Engineer: The target is a DUF3892 domain-containing protein from Eubacteriales.

Target sequence: MDIREVKVNAAGEVTDVMINGNTYSMEKAVQFAKSGIIEGAKISARENGEHYISHLGDMELTQLPKFV

Starting antibody Fv, numbered sequentially along each chain: VH: QVQLVQSGGEVKKPGASVKVSCKASGYNILDGPISWVRQAPGQGLEWMGWIIARHDLTNYEQKFQGRVTMTTDTSTGTAYMELRSLTSDDTAVYYCARGPEDKELDTIMFALDVWGQGTTVTVSS VL: DIQLTQSPDSLAVSLGERATINCKSSQSLFSDYLKKSFLAWYQQKPGQPPKLLIYWASTRASGVPDRFSGSGSGTDFTLTISSLQAEDVAVYYCQQHRAGVLTFGGGTKVDIK

In silico complex, binder last:
């Protein structure tokens, strides 16, 4: 499974991802990554302990095309 | 008791389609993936794809892309697999099988712990 | 694509002796996050659906006898039957699910010698 597009907030943080034409929250996307279904996903933690997907392989997730 | 009960065997001609049902009982089909696996006579196991109804997510094996559709009807607890444009190479036993979500790890299990009884599809010219 | 190669294709073992089945993956199945490998083992007897034996490479499924054990990490995995019983005559398959794609090995037929 591949993430194709992302939605970002005003701070430039990814809040949502698009997979197979459907939109998922970052929390749900992290569950998919933990389960091994997202190719190349790297899971990182913010200072508050919140998990997020930072990269797909060497590419930062923020470099993907954006949707509204 | 957790069970997956499949529809009965079918005989099809080349070019036809088949739609196999898989009824879940003893659990909610929203609680993890349903995989479809087939086995040709005397051959090994071949994964076709899975569906996760709770997340509206499907994944099909590359050779079946464009020929297969996997759906669920949550009101009846039933999963469906439709395979189109049948050839004799599609003669096989078709299984549905589940992998539940692991609540403790917050992960989705793709190890297949419950299997349907199998549906024999014969494609003859 | 991940390929799984099982060896041997068939195996004959005397009752009470050890059977060893190997599964090799073309890519690592190890999850850095979970510290587990995406590898399962199944037993299939004639006319029956497969039965799950092992998941996460080494975790025994409920109701599976202690004589079945799985080992390995990364690319090389082993299913061991420590003392073969008559009811263990079957075909055994490994299965991986890295990246949400399931692949089965070609199978290993185990018979009594």

Analyst: All structures and changes in binding here are computed, not measured.

Engineer: What happens with heavy-chain E to T at position 101 and light-chain Y to R at position 33?

Analyst: The calculation strongly disfavors the pair and finds no reliable pose. Heavy-chain E101 only grazes target Q31, while light-chain Y33 in CDR-L1 rests against target K34 and I43. Arginine would put positive charge beside that lysine, though either mutation could be responsible.

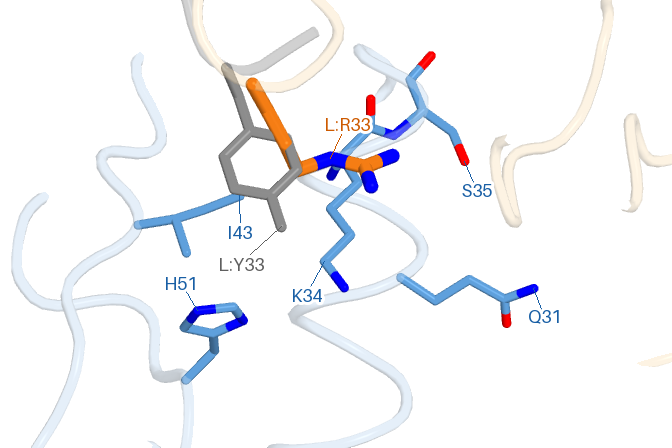
Light-chain Y to R at position 33, overlaid on the earlier pose near target K34 and I43, with the old side chain gray, the new one orange and target residues blue. Here and below, any dashes link polar atoms that lie close in one sampled model; the text counts only contacts that most of the models share.

Engineer: And heavy-chain D to Y at position 106, with light-chain G to D at position 100?

Analyst: This is predicted to destabilize the complex greatly, again leaving no dependable pose. In the starting design, heavy-chain D106 hydrogen-bonds to target Q31, and light-chain G100 makes a backbone hydrogen bond with target G36. Both replacements add bulk, which may disrupt those fits.

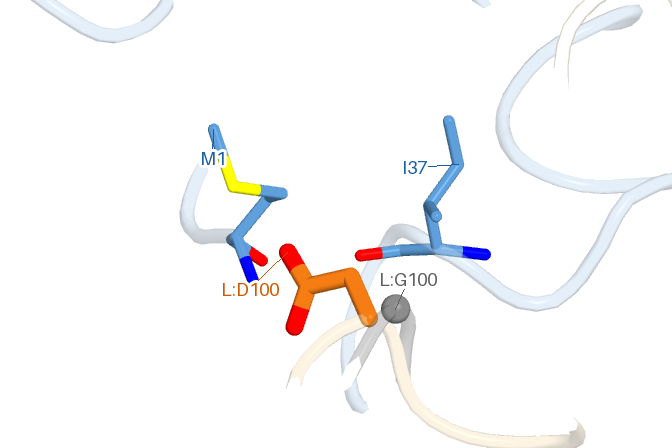
Light-chain G to D at position 100, overlaid on the earlier pose near target M1 and I37.

Engineer: What about heavy-chain T to A at position 107?

Analyst: The calculation disfavors it. In CDR-H3, threonine lies against K34 and S35 of the target's helix, whereas alanine merely brushes S35. It seems too small to cover that surface, despite added packing elsewhere.

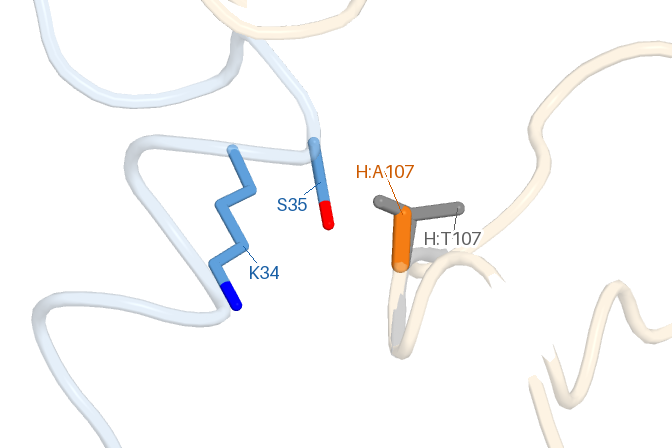
Heavy-chain T to A at position 107, beside target K34 and S35.

Engineer: Suppose the heavy chain takes T to I at position 58 and K to P at position 103.

Analyst: Predicted stability is about the same, so the starting design stays. Either residue at 58 only skims target M1 and N20, and neither residue at 103 makes lasting contact. Elsewhere, gained packing may offset a lost hydrogen bond.

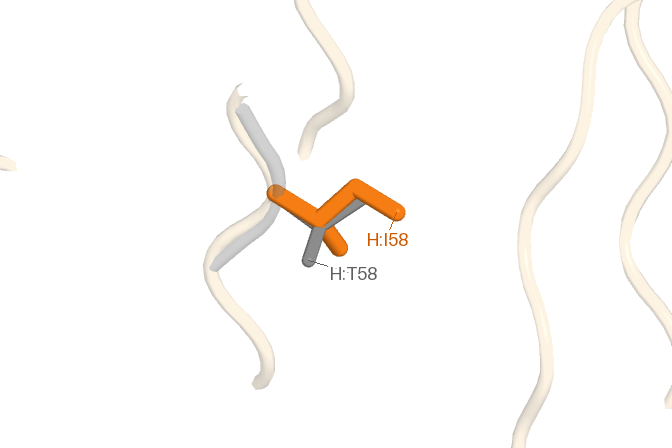
Heavy-chain T to I at position 58, with no target residue near enough to draw.

Engineer: How does light-chain H to P at position 97 fare?

Analyst: It is favored by the calculation and becomes the best design so far. Both residues hardly touch the target, but the surroundings shift. Light-chain A99 gains a backbone hydrogen bond with target M1, light-chain G100 loses its bond with target G36, and heavy-chain W50 now packs against M1. Proline restricts the backbone, so it may help by shaping CDR-L3.

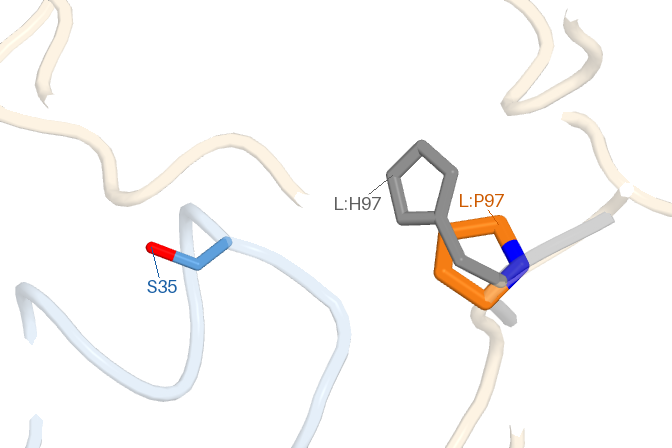
Light-chain H to P at position 97, near target S35.

Engineer: Building on that, what does heavy-chain L to V at position 57 do?

Analyst: It is predicted to destabilize the complex. Leucine in CDR-H2 contacts target M1 and F32, while valine keeps M1 and trades F32 for Y24. Leucine's longer reach probably fills this hydrophobic patch better.

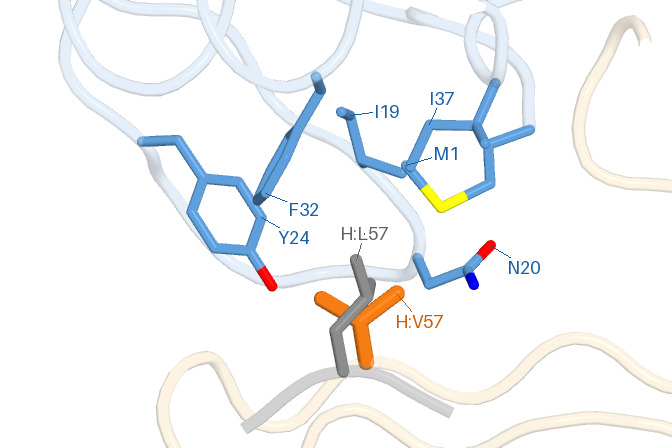
Heavy-chain L to V at position 57, among target M1, Y24 and F32.

Engineer: And light-chain G to S at position 100?

Analyst: The calculation disfavors it heavily. Glycine sits lightly against target G36 and I37, and serine adds only glancing contact with M1 and E39. Meanwhile, light-chain F38 loses its packing on target G36, and heavy-chain T58 loses its backbone bond to target N20. Even a small side chain may displace the loop.

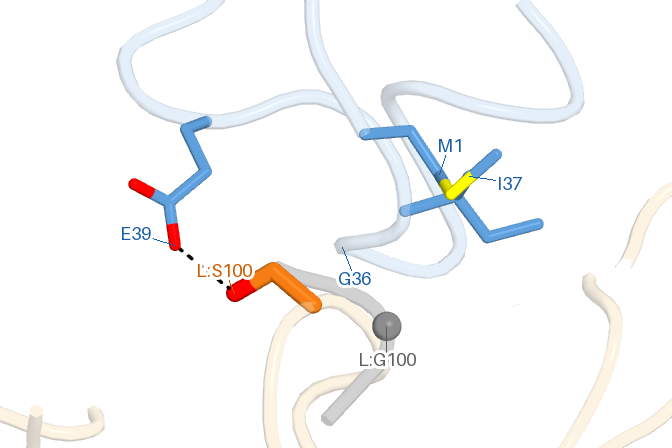
Light-chain G to S at position 100, near target M1, G36, I37 and E39.

Engineer: What comes of heavy-chain W to T at position 50, with T to A at position 58?

Analyst: A large destabilization is predicted. The tryptophan covers target M1 and I37, but threonine holds no contact. Position 58 also loses its backbone bond to target N20. Removing the big ring plausibly leaves a hydrophobic gap, though the mutations aren't separated.

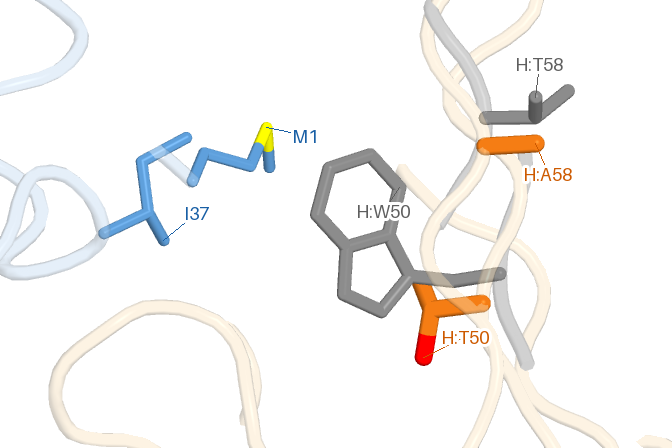
Heavy-chain W to T at position 50 and T to A at position 58, with target M1 and I37.

Engineer: How about heavy-chain I to V at position 108 and light-chain G to R at position 100?

Analyst: They are strongly disfavored by the calculation, with no trustworthy pose. Heavy-chain I108 packs against target Q31 and F32, and its backbone bonds to S35. Valine might loosen that fit, while arginine puts a long side chain where even serine is poorly tolerated.

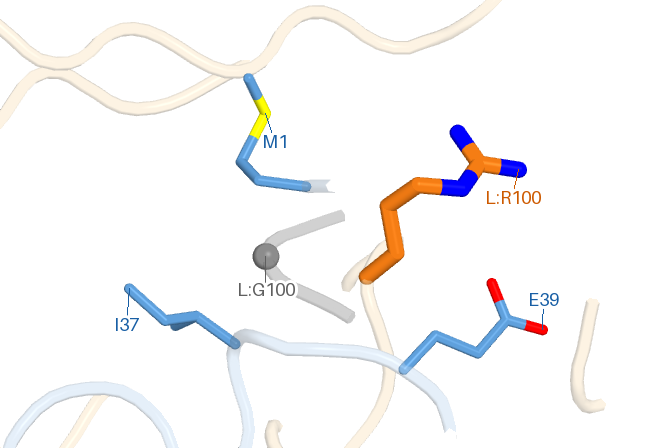
Light-chain G to R at position 100, near target M1, I37 and E39.

Engineer: What about heavy-chain D to G at position 56, plus light-chain A to S at position 99?

Analyst: The pair is predicted to destabilize the complex. Glycine keeps the backbone bond to target N22. Serine keeps those with target M1 and G36, and swaps packing on E39 for a hydrogen bond. Light-chain Y33 loses a hydrogen bond to target K34. Glycine may make CDR-H2 too flexible, but the contacts don't settle the cause.

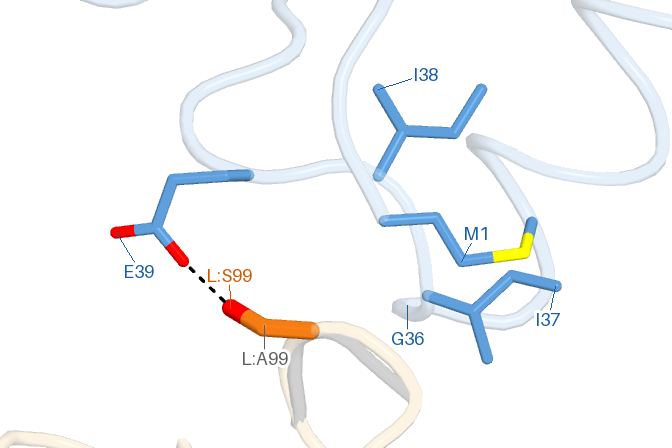
Light-chain A to S at position 99, beside target M1, G36 and E39.

Engineer: And heavy-chain D to N at position 56 alone?

Analyst: The calculation is essentially neutral, so it isn't kept. The backbone bond to target N22 persists, and another forms with Y24. The negative charge here appears dispensable.

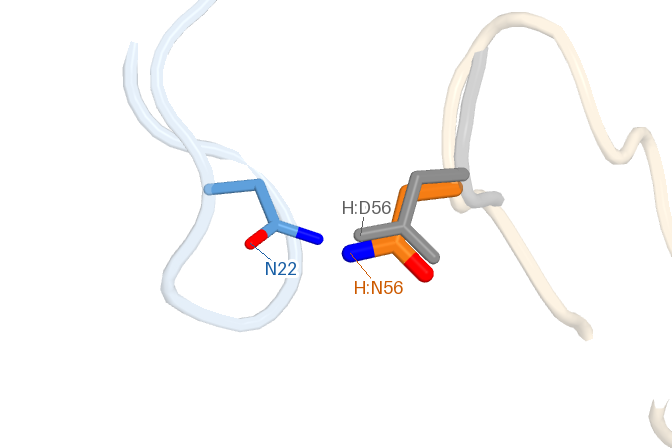
Heavy-chain D to N at position 56, beside target N22.

Engineer: What follows from heavy-chain F to P at position 110?

Analyst: It is predicted to destabilize the complex severely. Phenylalanine presses against target I37, whereas proline makes no sustained contact. That probably uncovers a hydrophobic residue and may also distort CDR-H3, where D106 loses its packing on target Q31.

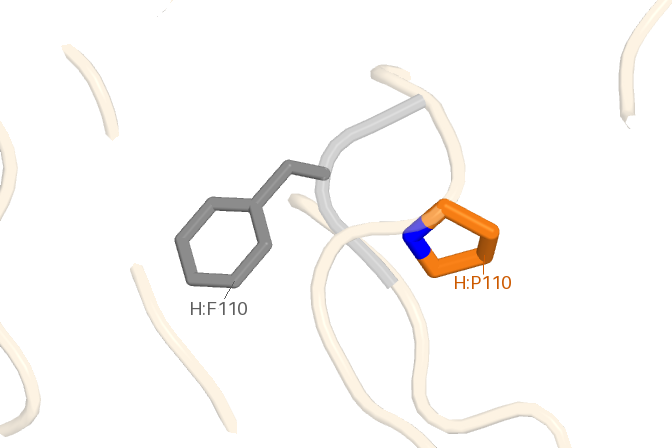
Heavy-chain F to P at position 110, with the old binder overlaid on the new pose and no target residue near enough to draw.

Engineer: Take heavy-chain H to D at position 55, with light-chain A to S at position 99.

Analyst: The calculation favors this variant, making it the best design so far. Aspartate keeps histidine's backbone bond to target Y24 and its packing on K28 and F32, and adds a salt bridge with K28. Serine keeps its backbone bonds and both packs against and hydrogen-bonds to target E39. Both suit their charged partners, but serine also appeared in a disfavored pair, and neither mutation is isolated.

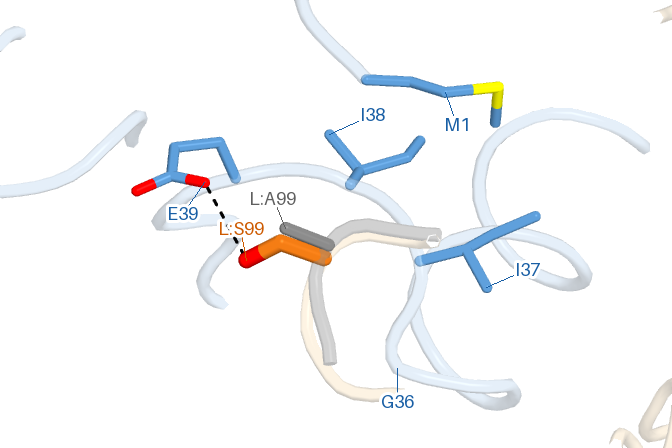
Light-chain A to S at position 99, next to target M1, G36 and E39.

Engineer: From there, what about heavy-chain D to G at position 55 and T to M at position 58?

Analyst: This is sharply disfavored by the calculation. Glycine still bonds through its backbone, but gives up the salt bridge and the packing on target K28 and F32. Methionine loses the backbone bond to target N20. Heavy-chain R54 also ends up near target K28, so repulsion may replace attraction.

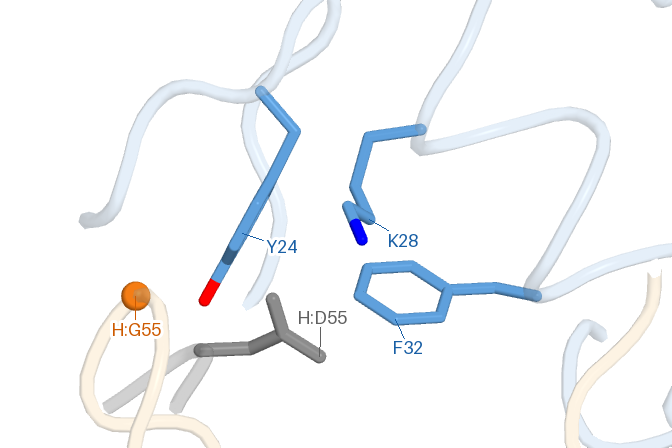
Heavy-chain D to G at position 55, near target Y24, K28 and F32.

Engineer: And heavy-chain D to Y at position 55, with D to V at position 56?

Analyst: They are predicted to destabilize the complex. Tyrosine preserves the packing and hydrogen-bonds to target Q31, while valine keeps the backbone bond to target N22 and adds one to Y24. The salt bridge with K28 is gone, a plausible cost, although valine may contribute.

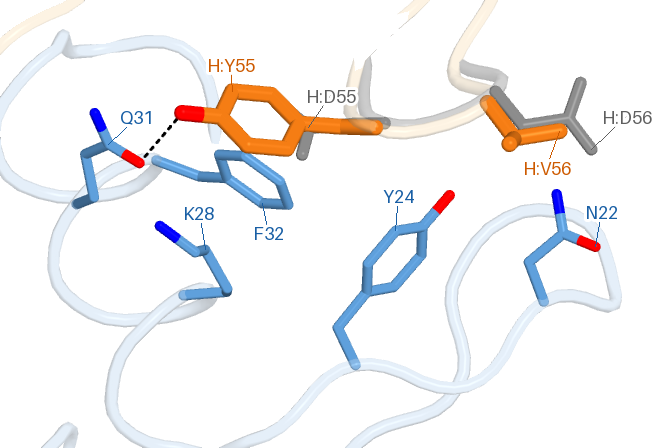
Heavy-chain D to Y at position 55 and D to V at position 56, among target N22, Y24, K28, Q31 and F32.

Engineer: What does heavy-chain P to A at position 33 do alongside T to I at position 107?

Analyst: The pair is predicted to stabilize the complex and becomes the best design so far. Position 33 in CDR-H1 makes no persistent contact either way. Isoleucine, like threonine, lies against target K34 and S35, and may cover the lysine's hydrocarbon stem better. Heavy-chain D106 regains packing on target Q31, while I108 loses it on target F32. An indirect effect from position 33 remains possible.

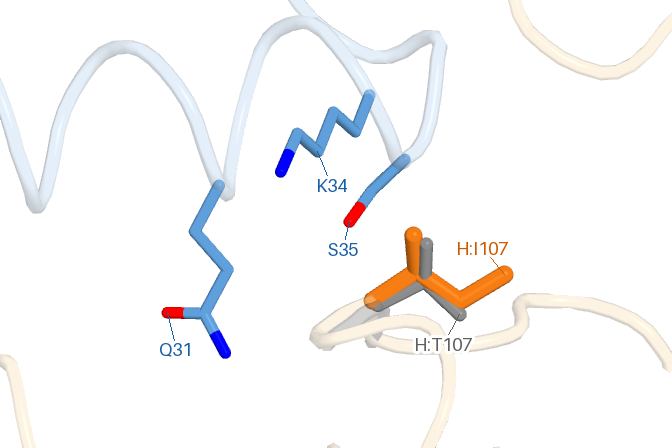
Heavy-chain T to I at position 107, beside target Q31, K34 and S35.

Engineer: And light-chain G to N at position 100?

Analyst: The calculation strongly disfavors it. Asparagine leaves glycine's faint contacts with target G36 and I37 to pack against M1. Heavy-chain F110 loses target I37, though neighboring residues take it up, and light-chain F38 loses target G36. Position 100 seems to need glycine's small size or backbone freedom.

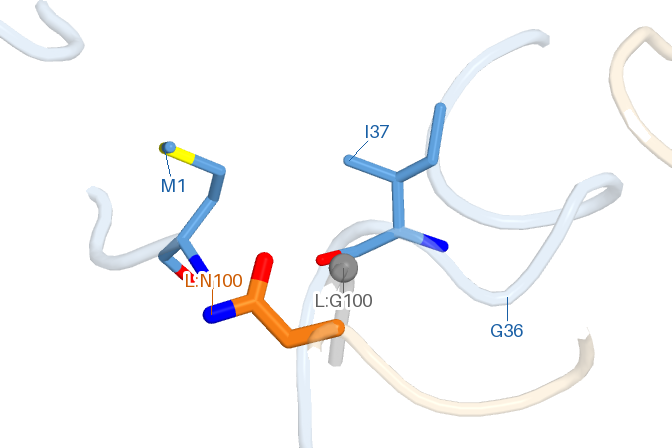
Light-chain G to N at position 100, near target M1, G36 and I37.

Engineer: Which design is best overall?

Analyst: The one carrying heavy-chain A33, D55 and I107 with light-chain P97 and S99. The calculation favors it far above the start, with a confidently modelled interface.

Final sequence: VH: QVQLVQSGGEVKKPGASVKVSCKASGYNILDGAISWVRQAPGQGLEWMGWIIARDDLTNYEQKFQGRVTMTTDTSTGTAYMELRSLTSDDTAVYYCARGPEDKELDIIMFALDVWGQGTTVTVSS VL: DIQLTQSPDSLAVSLGERATINCKSSQSLFSDYLKKSFLAWYQQKPGQPPKLLIYWASTRASGVPDRFSGSGSGTDFTLTISSLQAEDVAVYYCQQPRSGVLTFGGGTKVDIK

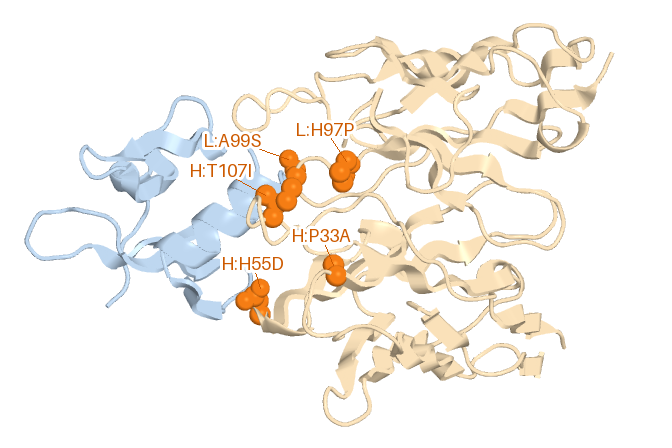
The final complex, with the target pale blue, the binder pale orange and side chains that differ from the start as orange spheres.

Engineer: What does this target want from a binder?

Analyst: The predictions favor large hydrophobic side chains over target M1, F32 and I37, supplied by heavy-chain W50, L57 and F110. Along the target's helix, they favor an acid at heavy-chain 55 facing K28 and a branched side chain at 107 against K34 and S35. Heavy-chain D106 and I108 hold target Q31, while light-chain Y33 and F38 cover target K34 to G36.

In CDR-L3, they favor P97, G100 and a small residue at 99, whose backbone bonds to target M1 and G36 and whose hydroxyl, with serine, reaches E39. They argue against shrinking the hydrophobic anchors, losing the charge pairing with target K28, or adding a side chain at light-chain 100.